A nanobody covers a patch of helices, strand segments and loops on a 4'-phosphopantetheinyl transferase domain-containing protein from Oscillibacter sp. The helices present aromatic and aliphatic side chains, with charged and polar groups nearby. All structures here are computed, and every verdict on binding is a prediction from a modeled interface, not a measurement.

Target sequence: MEDLPQLSYGEHGKPYFASHPDVHFSLSHTRGAALLAVHNEPIGADIECLRPVSGAMRTRFHAANDADFWRLWVQRESRCKRAGISAVALRDREVPRFPNERVFALEPFPDYTASVCTCSDADVDKPIYLTVKELI

Starting nanobody: QVQLVESGGGLVQPGGSLRLSCVDSRSLNDNQIMNWYRQAPGKERELVAALLSYGRTSYADSVKGRFTISRDNAKNTVYLQMRDLKPEDTAVYYCNLMDFSSDDPDPWGQGTQVTVSS

The two are predicted to dock like this:
Amino acid sequence: MEDLPQLSYGEHGKPYFASHPDVHFSLSHTRGAALLAVHNEPIGADIECLRPVSGAMRTRFHAANDADFWRLWVQRESRCKRAGISAVALRDREVPRFPNERVFALEPFPDYTASVCTCSDADVDKPIYLTVKELI
Amino acid sequence: QVQLVESGGGLVQPGGSLRLSCVDSRSLNDNQIMNWYRQAPGKERELVAALLSYGRTSYADSVKGRFTISRDNAKNTVYLQMRDLKPEDTAVYYCNLMDFSSDDPDPWGQGTQVTVSS
């Protein structure tokens, strides 16, 4: 089994491999699920469990309902992660548009939503689904 | 209700270090994002560091490489470790919470003064 490179952390806390600068990844996890995206160019990924949010939060982010809020949230987070900017510092402002930005919406499991963002012409591979049993 | 208590401020010489603490009387959870802001005299409050769900962090350009935000879940405490302090870092530092499940305004702590002076 091949050893993994040592992790380093950038100025926004995004992990990376200093010894392998052409390997980019984004890791996200939530209750009961995780998402790892890997690419040869910068990539952002986010996954969330659908759960109730307040009316104030739905209004603040222009969401029609709780599920729509989380779908918009993971899209926003994945775009911010790819770009290396803070979603929190933007507050309720729009994420800046970047050239060739591509966002891949995913509904990997019931009651989950996810998003992957890249600025590459190359597509990402289809997701590989694993369970906790397969990882032990 | 969430109650936020900041501590760890003080007077320090340039190049020194301080660690700020923000204690939440309740357990931290996935619906909360913890932030550190600061306000220098005559300036607006600015975001310094953020701790998002699942360990992601964000920093203002002026503090990158010098400040580190972290969390101790066992103590329900968020830290701001400040190293290589400069006179420009002099400000009142505030802890703030964003909670997805709350209709209440984002609560603020009372603030802790950091003064960097030779």

Numbering runs sequentially along each chain, without an antibody scheme. Edits are always in the binder, and each variant is compared with the parent, the best design so far.

Problem: Evaluate the effect on affinity of F to W at position 100, in CDR3.

Solution: Predicted affinity falls sharply, and the parent stays. Binder F100 rests against target M57, F69, W70 and W73 and forms a backbone-to-backbone hydrogen bond with target S54. With W, the binder cannot be placed reliably. The double ring is probably too large for this hydrophobic pocket.

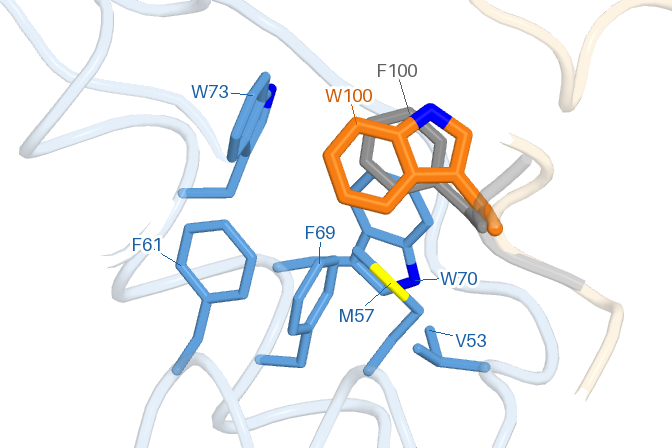
F to W at position 100 near target M57, F69, W70 and W73, with the old side chain gray, the new one orange and target residues blue. In every panel, a dashed line is a polar contact in that particular model; only those that persist from model to model count as bonds in the text.

Problem: Are I to V at position 33, in CDR1, and S to T at position 101, in CDR3, favorable together?

Solution: Yes, they are predicted to be favorable, and both carry forward. Binder I33 lies against target W73 and V88, whereas V33 makes no consistent contact in this model. T101 grazes target P52 as well as S54. Binder M98 gains packing against target R60, while binder Y54 loses a hydrogen bond to target T30. The contacts do not clearly explain the gain or credit either edit.

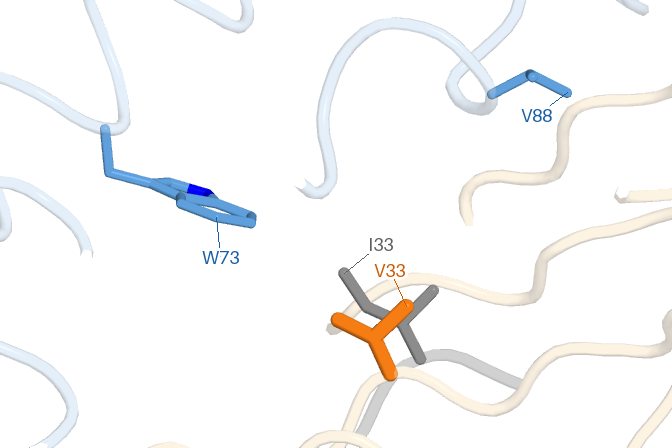
I to V at position 33, with target W73 and V88.

Problem: Is the variant with D to N at position 106, in CDR3, expected to keep, gain or lose binding?

Solution: It is expected to lose a great deal and is set aside. Binder D106 forms salt bridges with target R60 and R91, and the variant has no dependable placement. N is similar in size but neutral, which suggests that the two arginines need a negative partner.

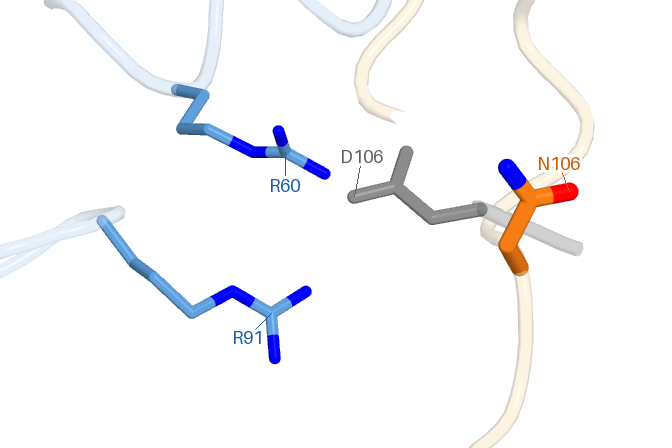
D to N at position 106, with target R60 and R91.

Problem: Would M to R at position 34, in CDR1, with Y to T at position 59, in CDR2, make binding weaker or stronger?

Solution: Stronger, by prediction, and both edits enter the parent. Neither M34 nor R34 holds a contact with the target. Binder Y59 donates or accepts a backbone hydrogen bond at target H12, which T59 only brushes. Meanwhile binder R56 trades packing against target K81 for a salt bridge with target D46. That pairing may help, but the two edits cannot be separated.

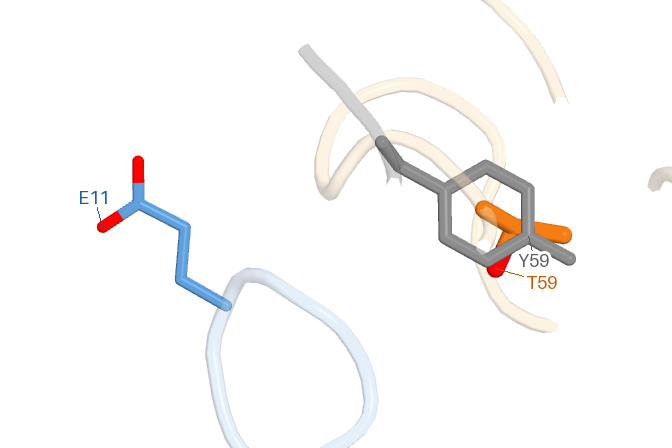
Y to T at position 59, with target E11.

Problem: Evaluate Y to N at position 54 together with R to L at position 56, both in CDR2.

Solution: Predicted affinity drops steeply, so neither is kept. Binder Y54 lies across target T30, R31 and R51, and its backbone bonds to target H29. N54 merely grazes H29. L56 gives up the arginine's packing against H29 and its salt bridge with target D46. Losing both ring and charge apparently outweighs a new salt bridge between binder D30 and target R31.

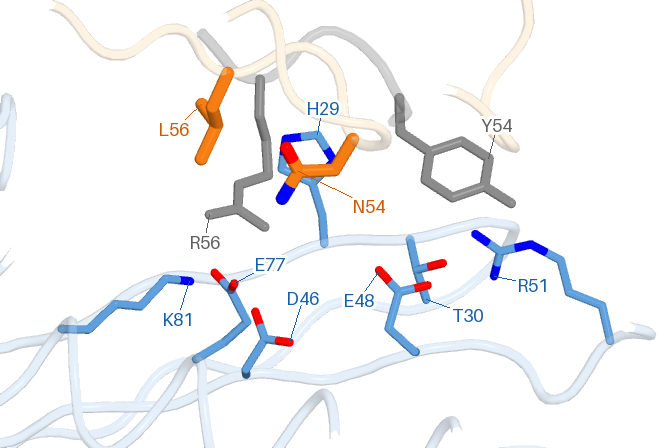
Y to N at position 54 and R to L at position 56, with target H29, T30, D46 and R51.

Problem: Do L to Y at position 52, in CDR2, and D to W at position 103, in CDR3, favor binding?

Solution: No, the prediction is strongly unfavorable, and the parent stands. Binder L52 meets target V88, while binder D103 hydrogen-bonds to the backbone of target G55 and A56 at the start of a helix. No convincing complex emerges with the two aromatic replacements. Either could crowd its site, and W also removes a carboxylate suited to exposed backbone NH groups.

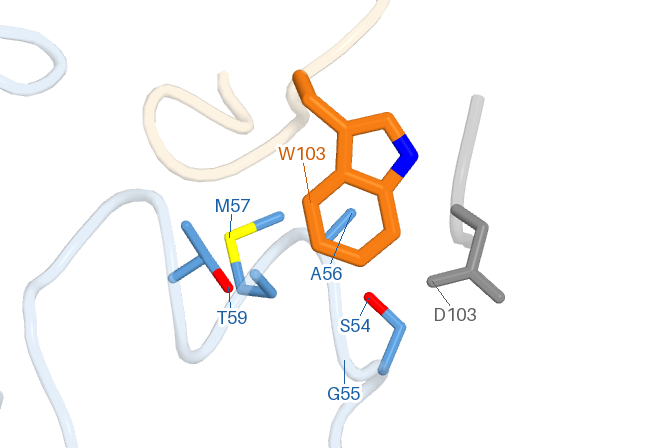
D to W at position 103, laid onto the parent's pose, with target G55 and A56.

Problem: Should S to G at position 53, in CDR2, keep, gain or lose binding?

Solution: A gain is predicted, and G53 carries forward. Binder S53 only skims target R51, and G53 has no lasting contact. Elsewhere, binder D61 gains a hydrogen bond to the backbone of target H12. Binder R56 leaves target D46 and now pairs with target E48, though it also approaches the positive target R51. Glycine may let the loop settle differently, but these mixed changes do not establish a cause.

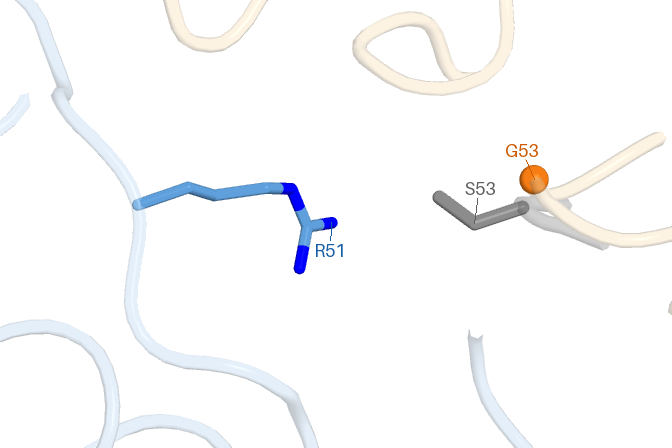
S to G at position 53, with target R51.

Problem: Would D to K at position 30, in CDR1, with F to Y at position 100 bind more weakly or more strongly than the parent?

Solution: Much more weakly, the model suggests, and both edits are dropped. The variant finds no reliable position on the target. Binder D30 lightly touches target R51, so K could bring repulsion, while Y100 adds a hydroxyl to a ring sitting among hydrophobic side chains. Either could be responsible.

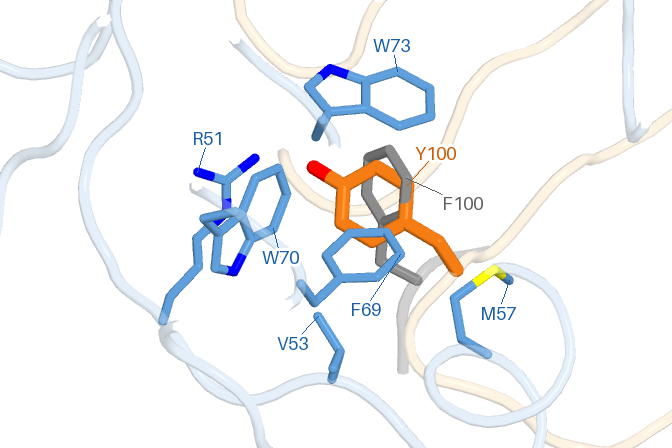
F to Y at position 100, laid onto the parent's pose, with target M57, F69, W70 and W73.

Problem: Evaluate D to T at position 30 combined with Y to T at position 54.

Solution: Computed affinity decreases greatly, and the parent remains. The modeled arrangement becomes uncertain. Binder D30 has only a glancing contact to lose, whereas Y54 spreads over target T30, R31 and R51. A short threonine probably cannot cover that surface, although the edits are not tested apart.

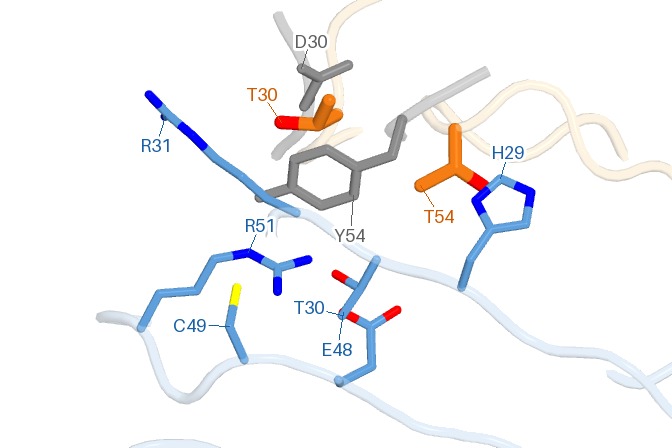
Y to T at position 54 and D to T at position 30, with target H29, T30, R31 and R51.

Problem: Is R to L at position 56, with D to F at position 106, a favorable change?

Solution: No, it is predicted to be very unfavorable and is discarded. Binder R56 pairs with target E48 and bonds to the backbone of target H29, while binder D106 pairs with target R60 and R91. Hydrophobic side chains can supply none of these bonds, which plausibly explains why no credible complex is found.

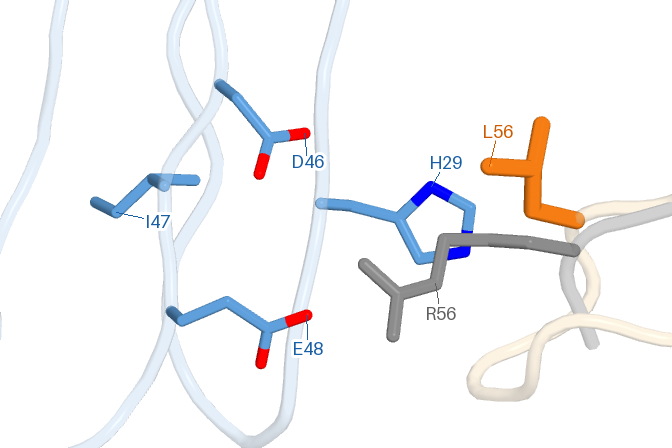
R to L at position 56, laid onto the parent's pose, with target H29, D46 and E48.

Problem: Is A to L at position 50, in CDR2, likely to keep, gain or lose binding?

Solution: A large loss is predicted, so A50 stays. Alanine sits against target V88. Leucine reaches target A87 too, but the whole binder shifts. Binder V33 loses the contact it has with V88 in this parent, binder L47 leaves target A89, and binder Y54 loses its bond to target H29. New contacts, including binder L52 against target W73, evidently do not compensate. The extra bulk seems to push the binder out of place.

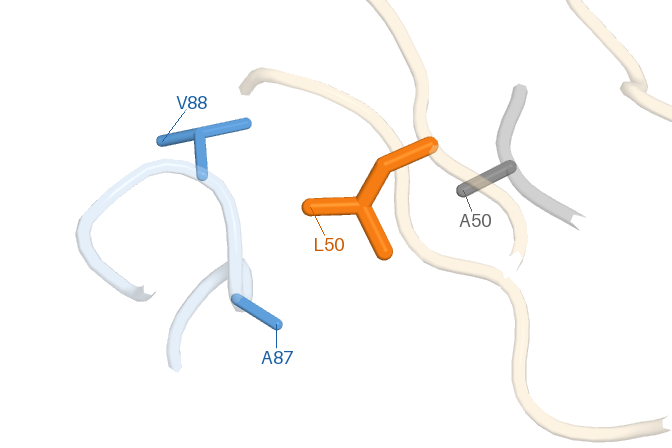
A to L at position 50, with target A87 and V88.

Problem: Would D to R at position 99, in CDR3, weaken or strengthen binding?

Solution: It is predicted to weaken binding greatly and is not retained. Binder D99 only grazes target M57, yet the variant cannot be positioned with confidence. So faint a contact does not explain the result. A long positive side chain may disturb the loop or suit this arginine-rich surface poorly.

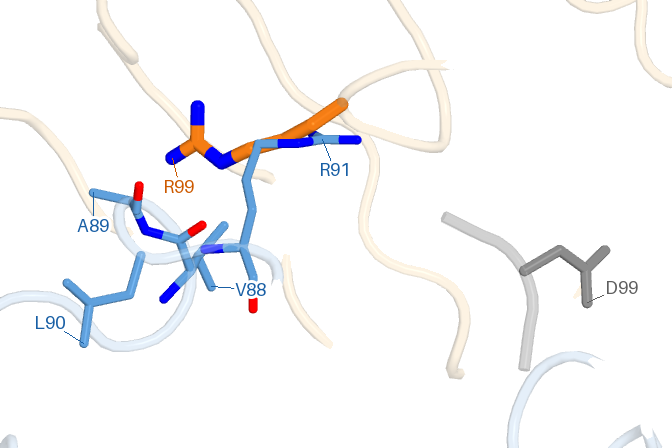
D to R at position 99, laid onto the parent's pose, with target V88, A89, L90 and R91.

Problem: Evaluate R to D at position 56 alongside D to S at position 103.

Solution: Predicted affinity decreases, and the parent is unchanged. Binder D56 hydrogen-bonds to target H29 but cannot replace the salt bridge with target E48. Binder S103 just brushes target S54 and A56, without the aspartate's bonds to the helix backbone. Binder D61 also loses its bond to target H12. These losses probably outweigh a new pairing of binder D30 with target R31.

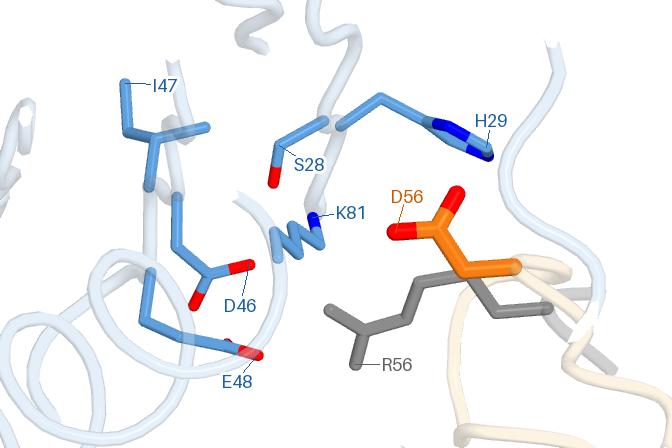
R to D at position 56, with target H29, D46 and E48.

Problem: Is T to G at position 101 favorable for binding?

Solution: No, the prediction is unfavorable, and T101 stays. Threonine lightly touches target P52 and S54, while glycine touches only S54. The contact change is small, so added flexibility beside binder F100 may be the greater cost.

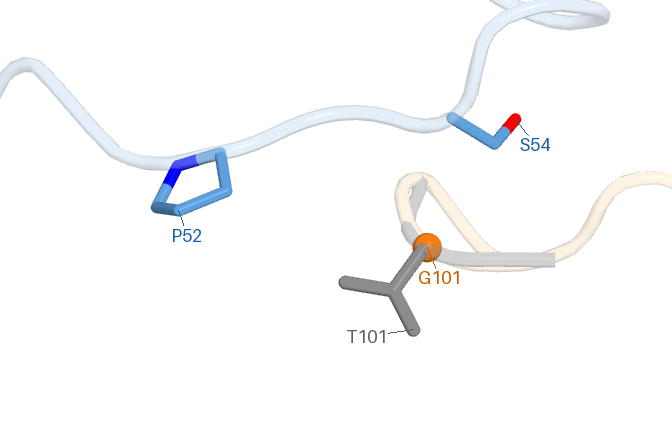
T to G at position 101, with target P52 and S54.

Problem: Will S to I at position 102, in CDR3, with D to H at position 106 keep, gain or lose binding?

Solution: A heavy loss is expected, and neither edit is adopted. Binder S102 bonds through its backbone to target S54, and D106 bridges target R60 and R91. The variant has no trustworthy placement. Losing the negative charge could suffice, as with N106, so the effect of I102 is unknown.

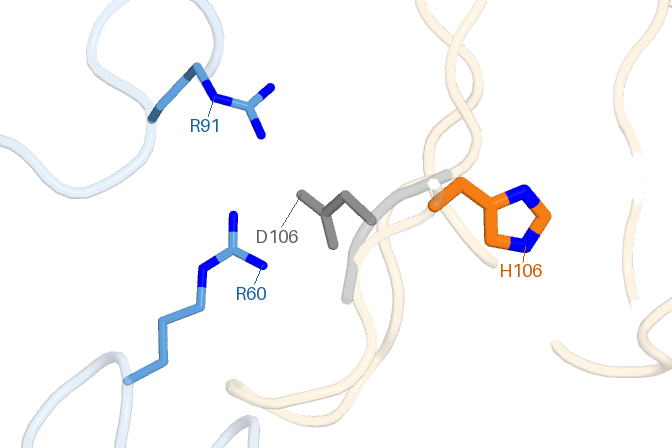
D to H at position 106, laid onto the parent's pose, with target R60 and R91.

Problem: Would D to Y at position 103 give weaker or stronger binding?

Solution: Far weaker, according to the model, so D103 remains. Its bonds to the backbone of target G55 and A56 give way to an unresolved complex. Together with the W and S variants, this suggests that the start of the target helix prefers a compact, negative hydrogen-bond acceptor.

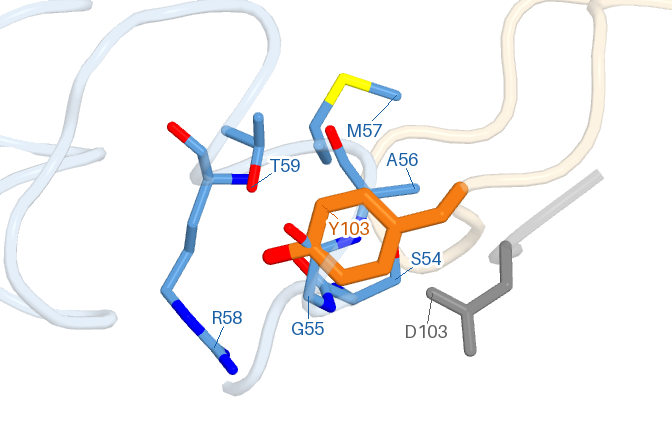
D to Y at position 103, laid onto the parent's pose, with target G55 and A56.

Problem: Evaluate T to V at position 59 together with S to D at position 102.

Solution: Predicted affinity falls a long way, and both are left behind. Binder V59 loses a faint contact with target H12, while D102 keeps the backbone bond to target S54. Binder A50 leaves target V88 and binder D61 leaves target E11, while binder R56 gains target D46 and binder W108 gains target R91. These scattered changes do not explain so large a drop.

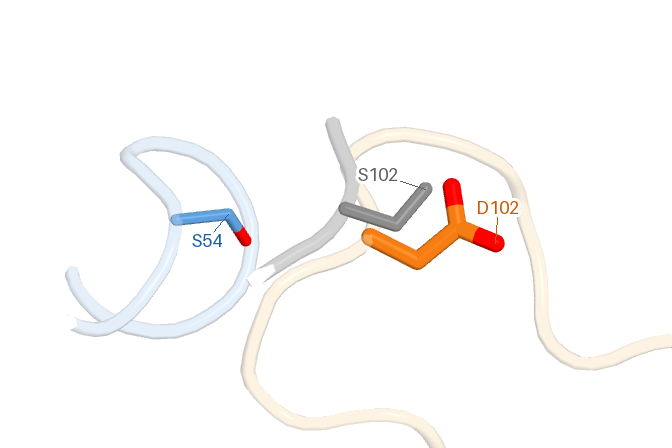
S to D at position 102, with target S54.

Problem: Does F to T at position 100 favor binding?

Solution: No, it is predicted to be highly unfavorable, and F100 stays. Threonine keeps the backbone bond to target S54 and contact with target F69, but no longer reaches target M57, W70 or W73. Binder R56 also switches from target E48 to E77. The pocket appears underfilled by T, just as it appears crowded by W and perhaps Y.

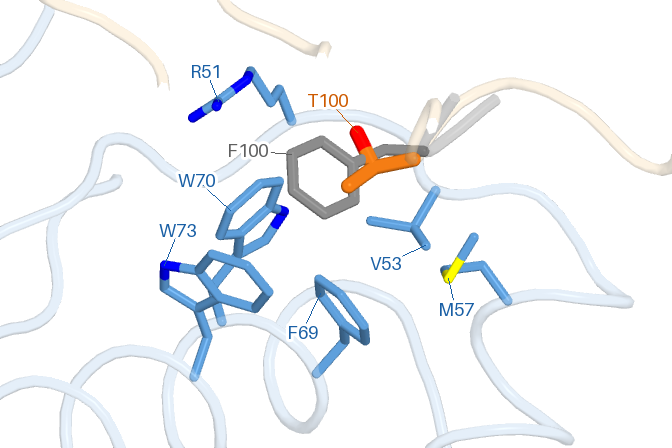
F to T at position 100, with target M57, F69, W70 and W73.

The best design carries I to V at position 33, M to R at 34, S to G at 53, Y to T at 59 and S to T at 101. Its interface is confidently modeled, and it is predicted to bind far better than the starting nanobody.

Final nanobody: QVQLVESGGGLVQPGGSLRLSCVDSRSLNDNQVRNWYRQAPGKERELVAALLGYGRTSTADSVKGRFTISRDNAKNTVYLQMRDLKPEDTAVYYCNLMDFTSDDPDPWGQGTQVTVSS

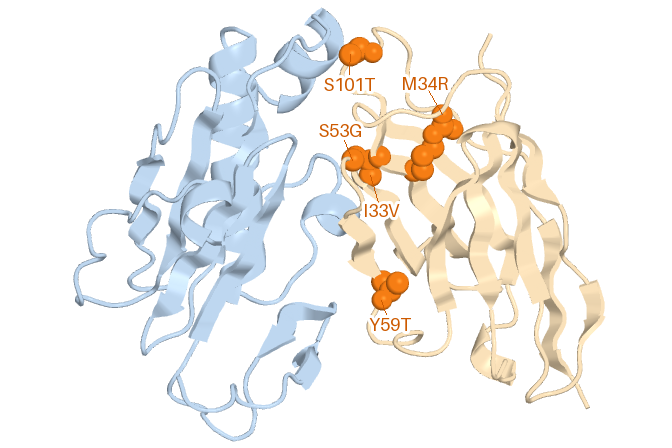
The whole final complex, with the target pale blue, the binder pale orange and side chains that differ from the start as orange spheres.

The predictions favor a binder anchored through CDR3. They favor phenylalanine at position 100 in the pocket of target M57, F69, W70 and W73, with M98 packing alongside. They also favor aspartate at 103 against the backbone of target G55 and A56, and aspartate at 106 between target R60 and R91.

Around target V88, the favored design has aliphatic side chains at binder positions 33, 47, 50 and 52, with 50 kept small. An aromatic ring at 54 and arginine at 56 appear to suit target H29, T30, R31, E48 and R51, though both are tested only in paired edits. At the margins, glycine is preferred to serine at 53, and threonine to glycine at 101.

The predictions argue against resizing the ring at 100, removing the charge at 103 or 106, adding bulk at 50 and placing arginine at 99.